Researcher: What is the target, and where is its site?

Modeller: It is an SseB N-terminal domain-containing protein from an unclassified Nocardioides, possibly just one domain of it. The site spans an acidic loop, adjoining strands and nearby helices. Nothing here is measured: all structures and binding effects are computed.

Researcher: The target sequence is: MNDQQSTRQSPAPPVVYLPVQTDADGQVTDVKMLKLGDGRVALLAYTALDRLIDAWGDHQSWLLFETRKVDDIRQVKHFDVKLLDVDVPAELRPGPPQDVKA

The starting antibody Fv, numbered sequentially along each chain, is: VH: QVQLVQSGAEVVKPGASVKVSCKASGYSSNIKLLHWVRQAPGQGLEWIGSINSALLFANYAQKFQGRATLTVDTSISTAYMELSRLRSDDTAVYYCTRFFSSGRTGMWVWGKGTTVTVSS VL: DIVMTQTPLSLSVTPGQPASISCKSSQSPQHPNQKSFYSWYLQKPGQSPQSLIYKISNRFSGVPDRFSGSGSGTDFTLKISRVEAEDVGVYYCGQRFQQLLTFGSGTKVEIK

In silico complex, binder last:
Amino acid sequence: MNDQQSTRQSPAPPVVYLPVQTDADGQVTDVKMLKLGDGRVALLAYTALDRLIDAWGDHQSWLLFETRKVDDIRQVKHFDVKLLDVDVPAELRPGPPQDVKA
Amino acid sequence: QVQLVQSGAEVVKPGASVKVSCKASGYSSNIKLLHWVRQAPGQGLEWIGSINSALLFANYAQKFQGRATLTVDTSISTAYMELSRLRSDDTAVYYCTRFFSSGRTGMWVWGKGTTVTVSS
Amino acid sequence: DIVMTQTPLSLSVTPGQPASISCKSSQSPQHPNQKSFYSWYLQKPGQSPQSLIYKISNRFSGVPDRFSGSGSGTDFTLKISRVEAEDVGVYYCGQRFQQLLTFGSGTKVEIK
């Protein structure tokens, strides 16, 4: 059994990557949440960009965010739990942008 | 119409702090992402940082990290920039600006600027 | 750590003649599908900056047709087909990446 660290995770880094929603002009409008099977809402955060991309794919927008301020997001958006470096089902991942046809 | 209305000119001493306000007026759209930019006399535009009101999250240029503080009060549609430990080279006009979409077009809306003079 | 390199630093133009201003964005390690948005601004003497172009080539409302933007990759150009007296001022390119905004050093345009 090999761990890169002790049996516990390292402290969270000073910044995390958050999967976000952007408007057509690339401005962040919301943070992605995951509704769990038991009805709880989870905020998802990632310790590295490649982990976010592995979980959400190449088309997911992201924002670098101070870890110590993640709980402050509750002032504007509800969530019950924070989850770190969690994979998501492929069907939840955004696909490529689509052109509008006449 | 959408306007960004900034607080009036300030004269402050070295070592002090200044707090500049920027109020969105017009209709009641939220302040999504608002930037602070300064311009020293005879110099170009220098980005200080931004605040995102949807997440209550600020980013700062490295030069201003630890000295600038960006906040927003969404209830009065007002953003604030505080700069501490002022030096004479902080003398500048301080602008707020945001991107605003209206119908099928967009524009950067700029405040008129707030002159901050750091003088002993 | 994006740097915008803007050239030339100044232009002196005969009225009615064209002008061209170039802007180049530095490269940094980045995710391939994270876009920057490129804009051009004009600051007339004694005024706040005003928007000319967004998303490389789109004129803002009220911007005359003589202003056009083009570019790809990291290289962007603003062209003024016929410079008029009201076009005097300092032109800036800008790049927005996520929450970050970066400006070029500016190009002063004068009538000679």
């Amino acid at each position: 059994m090999n761990d890169q660290q002790s049996t516990r995770q390292s402290p969270a880094p000073p910044v995390v990557y958050l999967p976000v929603q952007t408007d057509a002009d690339g401005q962040v409008t919301d943070v992605k949440m995951l509704k769990l099977g038991d009805g709880r809402v989870a905020l998802l955060a990632y310790t590295a960009l490649d982990r976010l991309i592995d979980a959400w794919g190449d088309h997911q927008s992201w924002l670098l965010f101070e870890t110590r301020k993640v709980d402050d997001i509750r002032q504007v958006k509800h969530f019950d739990v924070k989850l770190l470096d969690v994979d998501v089902p492929a069907e939840l991942r955004p696909g490529p942008p689509q052109d509008v046809k006449a | 119409q959408v306007q960004l209305v900034q607080s009036g000119a300030e004269v402050v001493k070295p070592g002090a702090s200044v707090k500049v306000s920027c109020k969105a007026s017009g209709y009641s759209s939220n302040i999504k992402l608002l930037h602070w930019v300064r311009q020293a006399p005879g110099q170009g535009l220098e980005w200080i940082g931004s605040i995102n009101s949807a997440l209550l999250f600020a980013n700062y240029a490295q030069k201003f990290q630890g000295r600038a503080t960006l906040t927003v009060d969404t209830s009065i549609s007002t953003a604030y920039m505080e700069l501490s430990r002022l030096r004479s080279d902080d003398t500048a006009v301080y602008y707020c600006t945001r991107f605003f979409s209206s119908g099928r077009t967009g524009m950067w809306v700029w405040g008129k600027g707030t002159t901050v003079t750091v003088s002993s | 750590d994006i740097v915008m390199t803007q050239t030339p630093l100044s232009l002196s133009v005969t009225p009615g003649q064209p002008a061209s201003i170039s802007c180049k964005s530095s490269q940094s390690p980045q995710h391939p599908n994270q876009k920057s948005f490129y804009s051009w601004y004009l600051q007339k003497p004694g005024q706040s900056p005003q928007s000319l172009i967004y998303k490389i080539s789109n004129r803002f409302s009220g911007v005359p047709d003589r202003f056009s933007g083009s570019g790809s990759g990291t290289d962007f150009t603003l062209k003024i087909s016929r410079v008029e007296a009201e076009d005097v001022g300092v032109y800036y390119c800008g790049q927005r990446f996520q929450q970050l905004l970066t400006f070029g050093s500016g190009t002063k345009v004068e009538i000679k």

What does the heavy-chain substitution p.Leu55Ile do?

Modeller: Leu55, in CDR-H2, rests against target Val28 and Val31. The candidate is predicted to bind more tightly and becomes the template. Ile55 meets target Asp30, Val31 and Phe65, and heavy-chain Phe99 gains a backbone hydrogen bond to target Gln27, though heavy-chain Ala54 loosens from target Thr29. The branched shape probably fits this largely hydrophobic strand surface better.

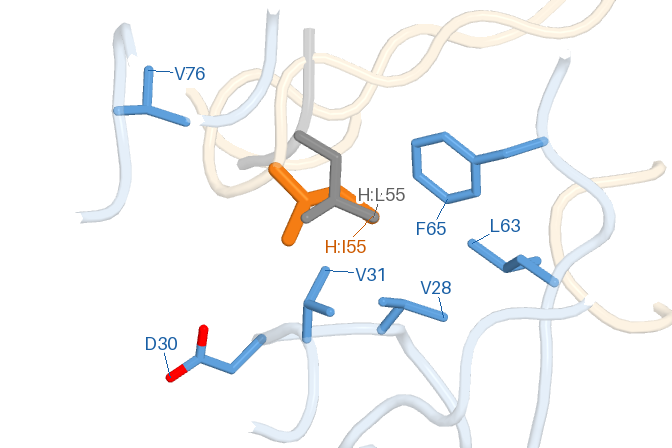
Heavy-chain p.Leu55Ile near target Val28, Val31 and Phe65, with the old side chain gray, the new one orange and target residues blue. These views use one predicted model apiece and draw its polar contacts as dashes; the description keeps to bonds found in a majority of the models.

Researcher: What about light-chain p.Phe37Leu?

Modeller: Phe37, in CDR-L1, lies against target Asp25 and Gly26. Computed binding goes down, so the template stays. Leu37 only grazes Asp25, and light-chain His31 and Asn33 lose contacts too. Leucine is probably too short to cover this loop.

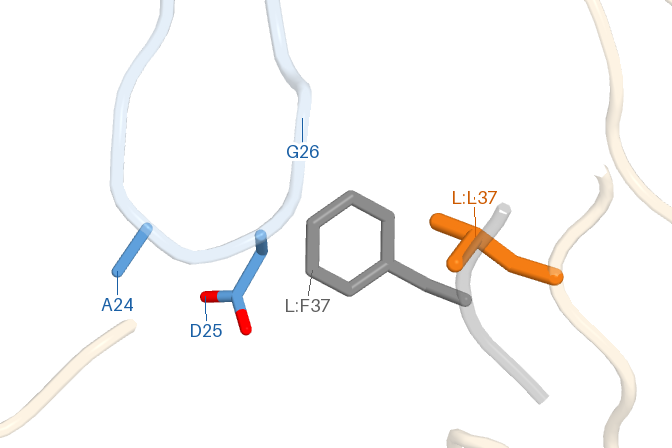
Light-chain p.Phe37Leu beside target Ala24, Asp25 and Gly26.

Researcher: And light-chain p.Pro32Lys + p.Phe37Arg?

Modeller: Pro32 skims target Asp58, while Phe37 covers the Asp25 loop. Predicted binding is about the same, and neither is kept. Lys32 reaches target Asp58 and His59, but Arg37 only brushes the loop. Positive charge near these aspartates may offset losing the ring.

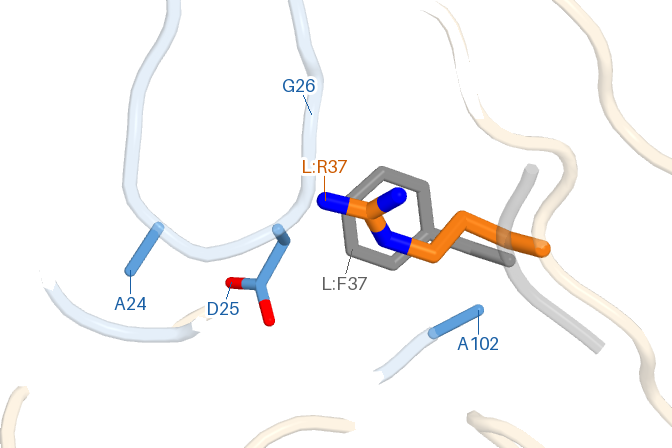
Light-chain p.Phe37Arg with target Ala24, Asp25, Gly26 and Ala102.

Researcher: What happens with heavy-chain p.Gly106Arg?

Modeller: Gly106, in CDR-H3, has no lasting contact with the target. The substitution is predicted to boost binding and joins the template. Arg106 leans on target Asp25 and forms a salt bridge with it. The gain likely comes from placing a long, positive side chain within reach of that carboxylate.

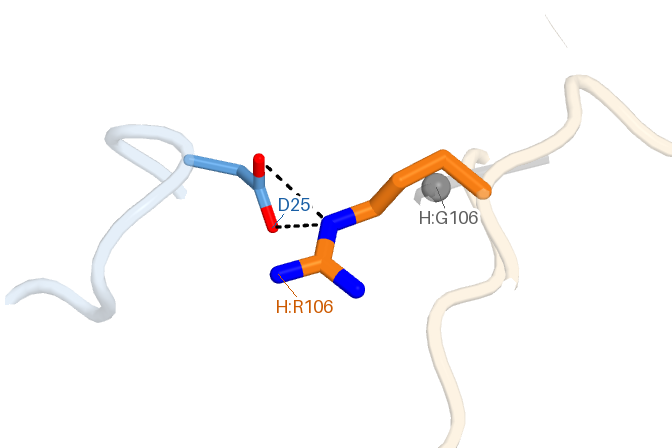
Heavy-chain p.Gly106Arg and target Asp25.

Researcher: How does light-chain p.Lys55His fare?

Modeller: Lys55, in CDR-L2, forms a salt bridge with target Asp25 and a hydrogen bond to the Ala24 backbone. Computed binding hardly moves, so lysine stays. His55 still touches Asp25 but makes neither bond. Perhaps heavy-chain Arg106 already supplies enough countercharge.

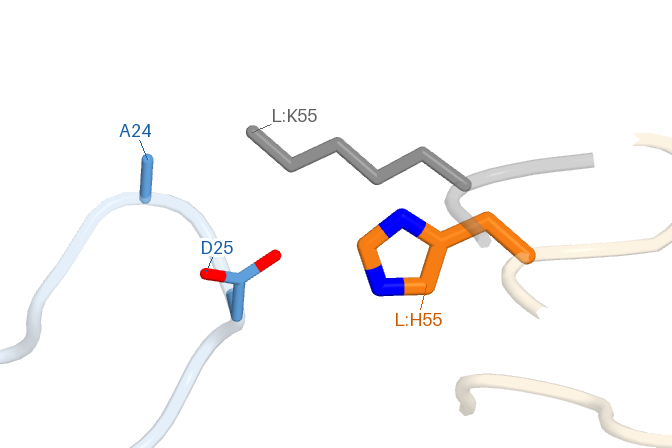
Light-chain p.Lys55His next to target Ala24 and Asp25.

Researcher: And light-chain p.Phe37Tyr?

Modeller: Phe37 still sits over target Asp25 and Gly26. The calculation has no clear preference, and the template is unchanged. Tyr37 keeps the same contacts, suggesting that the ring does the work and the hydroxyl adds little.

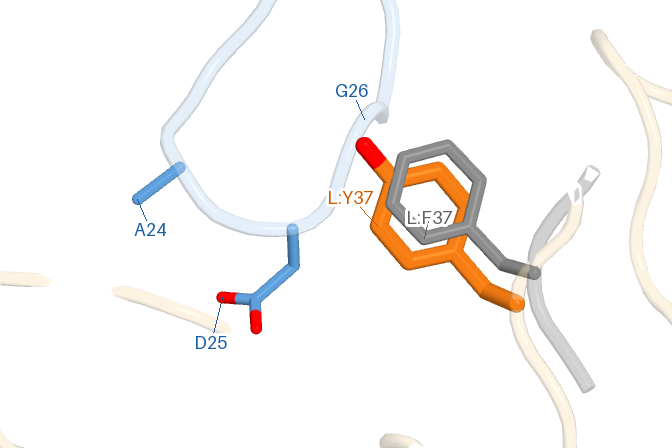
Light-chain p.Phe37Tyr alongside target Ala24, Asp25 and Gly26.

Researcher: What of heavy-chain p.Leu33Tyr + light-chain p.Gln98Trp?

Modeller: Leu33, in CDR-H1, contacts target Gln27, and Gln98, in CDR-L3, contacts target Trp62. The pair is disfavored by the calculation and dropped. Tyr33 keeps Gln27, and Trp98 spreads across target Ser61, Trp62 and Leu63. However, heavy-chain Phe99 loses its hydrogen bond to Gln27, and light-chain Gln99 leaves Leu63. The added bulk may displace neighbors, though either substitution could be responsible.

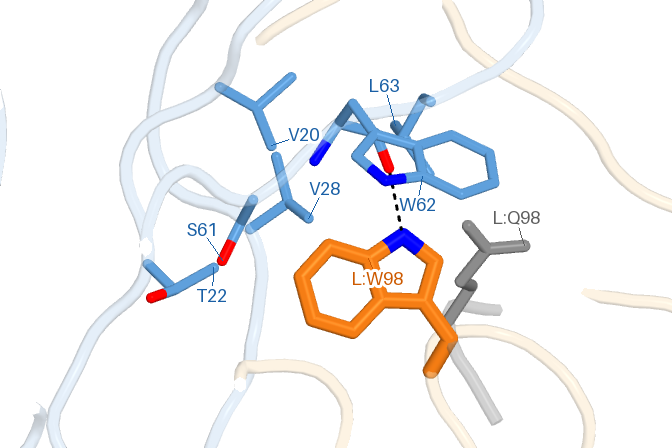
Light-chain p.Gln98Trp near target Ser61, Trp62 and Leu63.

Researcher: How about heavy-chain p.Arg106Asn + light-chain p.Asn58Met?

Modeller: Arg106 pairs with target Asp25, whereas light-chain Asn58 makes no consistent contact. The result is a large predicted loss, and the template stands. Neither new residue engages the target, heavy-chain Phe99 leaves target Gln27, and heavy-chain Ile55 leaves target Phe65. Given arginine's earlier predicted gain, the missing salt bridge is a likely cause, but Met58 may contribute.

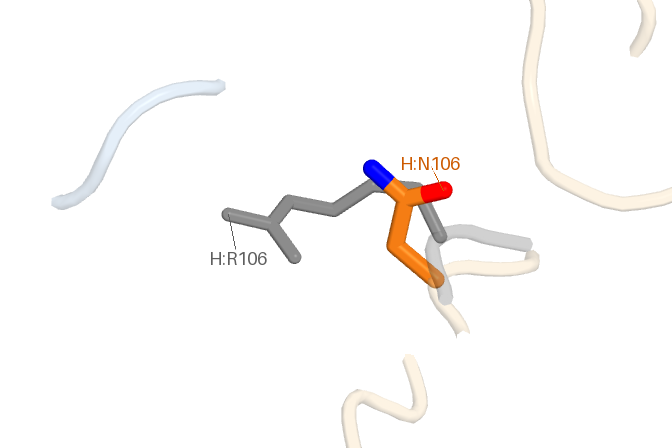
Heavy-chain p.Arg106Asn, with the old binder laid onto the new pose and no target residue close enough to draw.

Researcher: What does heavy-chain p.Ala58Asp + light-chain p.His31Tyr do?

Modeller: Ala58, in CDR-H2, does not engage the target, and His31, in CDR-L1, lies on target Leu49 and Ile53. Computed binding goes up, and both enter the template. Heavy-chain Asp58 forms a salt bridge with target Lys69. Tyr31 contacts target Ile53 and Asp58, while light-chain Asn33 gains hydrogen bonds to target Asp58 and Trp62. The charge pair and a better-seated CDR-L1 could each help, and their shares cannot be separated.

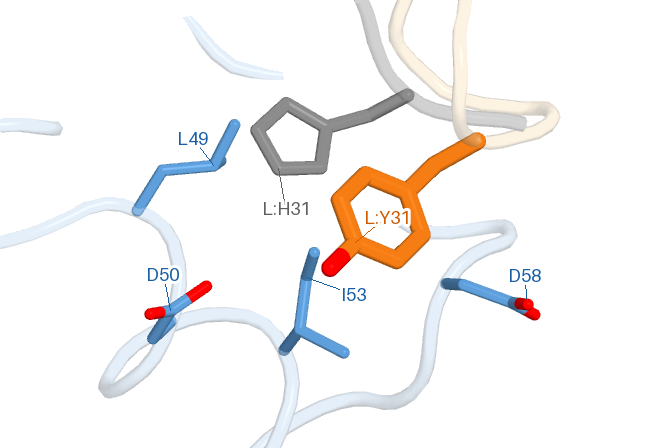
Light-chain p.His31Tyr among target Leu49, Asp50, Ile53 and Asp58.

Researcher: And heavy-chain p.Leu33Asn + light-chain p.Arg96Asn?

Modeller: Leu33 touches target Gln27, and Arg96, in CDR-L3, hydrogen-bonds to the backbone of target Asp25 and Gly26. Predicted binding stays level, so neither is adopted. Both asparagines only graze the target, and light-chain Lys55 loses its Asp25 salt bridge. A new hydrogen bond from light-chain Tyr31 to target Asp50 may compensate, but the contacts do not fully explain the tie.

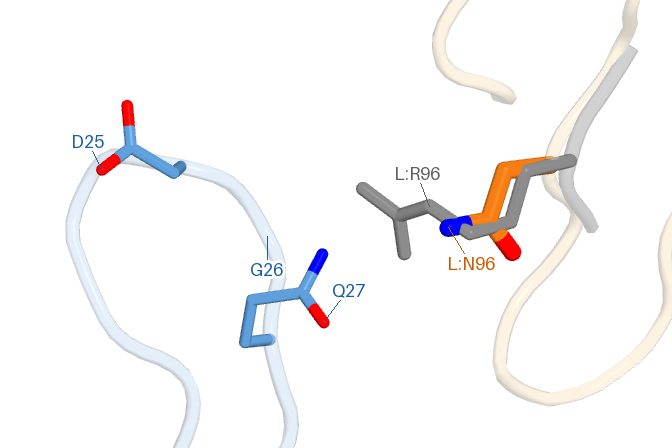
Light-chain p.Arg96Asn by target Asp25, Gly26 and Gln27.

Researcher: What about heavy-chain p.Ala54Asn + p.Leu56Asn?

Modeller: Ala54 lightly touches target Thr29, Val76 and Lys77, while Leu56 rests on target Gln75 and Val76. No real change is predicted, and the template holds. Asn54 remains peripheral. Asn56 keeps Val76 and hydrogen-bonds to target Gln75 and the Asp72 backbone, apparently an even trade of hydrophobic contact for polar bonds on this helix.

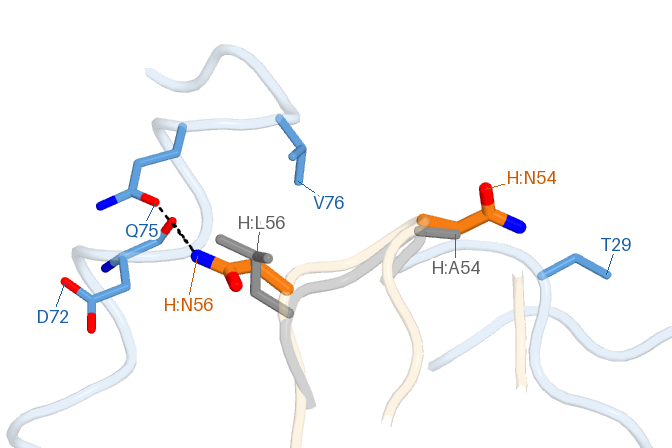
Heavy-chain p.Ala54Asn + p.Leu56Asn with target Thr29, Asp72, Gln75 and Val76.

Researcher: And heavy-chain p.Ser53Thr + p.Ala54Asn?

Modeller: Ser53 skims target Val76, and Ala54 has the light contacts just described. The candidate ties with the template in the calculation and is set aside. Both new side chains remain at the fringe, probably too loosely engaged to matter.

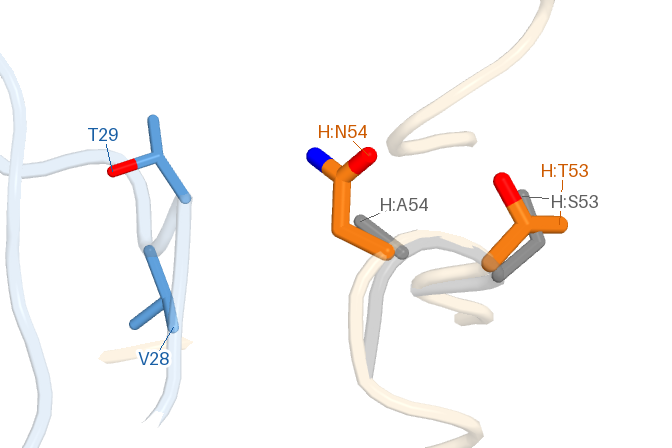
Heavy-chain p.Ser53Thr + p.Ala54Asn near target Val28 and Thr29.

Researcher: How does light-chain p.Asn33Ser fare?

Modeller: Asn33 lies along target Asp58, His59, Gln60 and Trp62, with hydrogen bonds that involve backbone atoms. Computed binding is essentially unchanged, so asparagine remains. Ser33 gives up Trp62 but still bonds to the Asp58 and Gln60 backbone. Either small polar residue seems able to hold this loop.

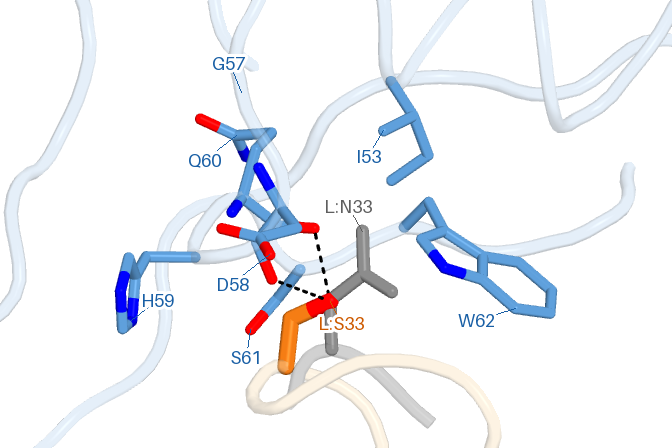
Light-chain p.Asn33Ser along target Asp58, His59, Gln60 and Trp62.

Researcher: What does heavy-chain p.Leu33Asn do alone?

Modeller: Leu33 sits against target Gln27. There is no clear predicted gain or loss, and leucine is retained. Asn33 hydrogen-bonds to the target Val28 backbone, plausibly replacing the lost packing. This also suggests that light-chain p.Arg96Asn costs little in the earlier pair.

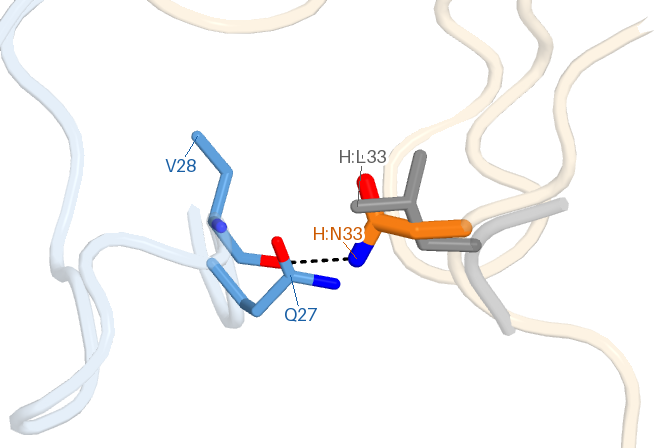
Heavy-chain p.Leu33Asn beside target Gln27 and Val28.

Researcher: And heavy-chain p.Ile55Ser?

Modeller: Ile55 nestles against target Asp30, Val31 and Phe65. The candidate is predicted to bind far more weakly and is discarded. Ser55 only brushes target Val31, Ile73 and Val76. Heavy-chain Phe57 picks up target Leu18, Val20 and Val31, without rescuing the result. A small polar residue probably leaves this hydrophobic patch underfilled.

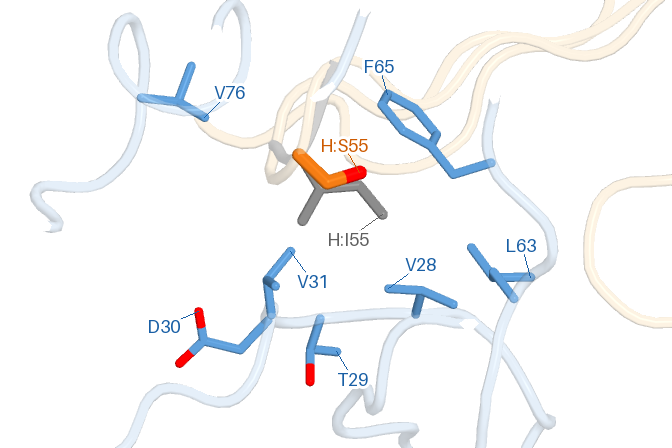
Heavy-chain p.Ile55Ser near target Asp30, Val31, Phe65 and Val76.

Researcher: Which design is best overall?

Modeller: The template carrying heavy-chain p.Leu55Ile + p.Ala58Asp + p.Gly106Arg and light-chain p.His31Tyr. It is predicted to bind far more tightly than the start, with a confidently modelled interface.

Its sequence is: VH: QVQLVQSGAEVVKPGASVKVSCKASGYSSNIKLLHWVRQAPGQGLEWIGSINSAILFDNYAQKFQGRATLTVDTSISTAYMELSRLRSDDTAVYYCTRFFSSGRTRMWVWGKGTTVTVSS VL: DIVMTQTPLSLSVTPGQPASISCKSSQSPQYPNQKSFYSWYLQKPGQSPQSLIYKISNRFSGVPDRFSGSGSGTDFTLKISRVEAEDVGVYYCGQRFQQLLTFGSGTKVEIK

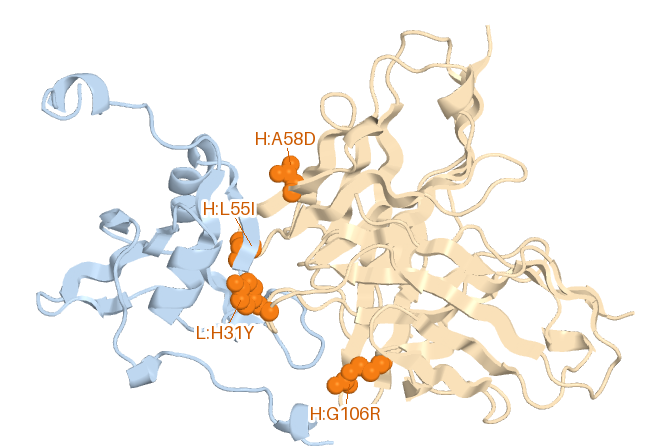
The whole final complex, with the target pale blue, the binder pale orange and side chains that differ from the start as orange spheres.

Researcher: So what does this target want from a binder?

Modeller: The predictions favor a branched hydrophobic residue, isoleucine, at heavy-chain 55 against target Val31 and Phe65, and arginine at heavy-chain 106 against target Asp25. They favor heavy-chain Asp58 opposite target Lys69 together with light-chain Tyr31 on target Ile53, though only as a pair. Phenylalanine or tyrosine suits light-chain 37 over the Asp25 loop, and a small polar residue suits light-chain 33. Heavy-chain 33, 53, 54 and 56 and light-chain 55 and 96 appear more tolerant.

The calculations argue against serine at heavy-chain 55, leucine at light-chain 37, giving up heavy-chain Arg106, and combining bulky aromatics at heavy-chain 33 and light-chain 98.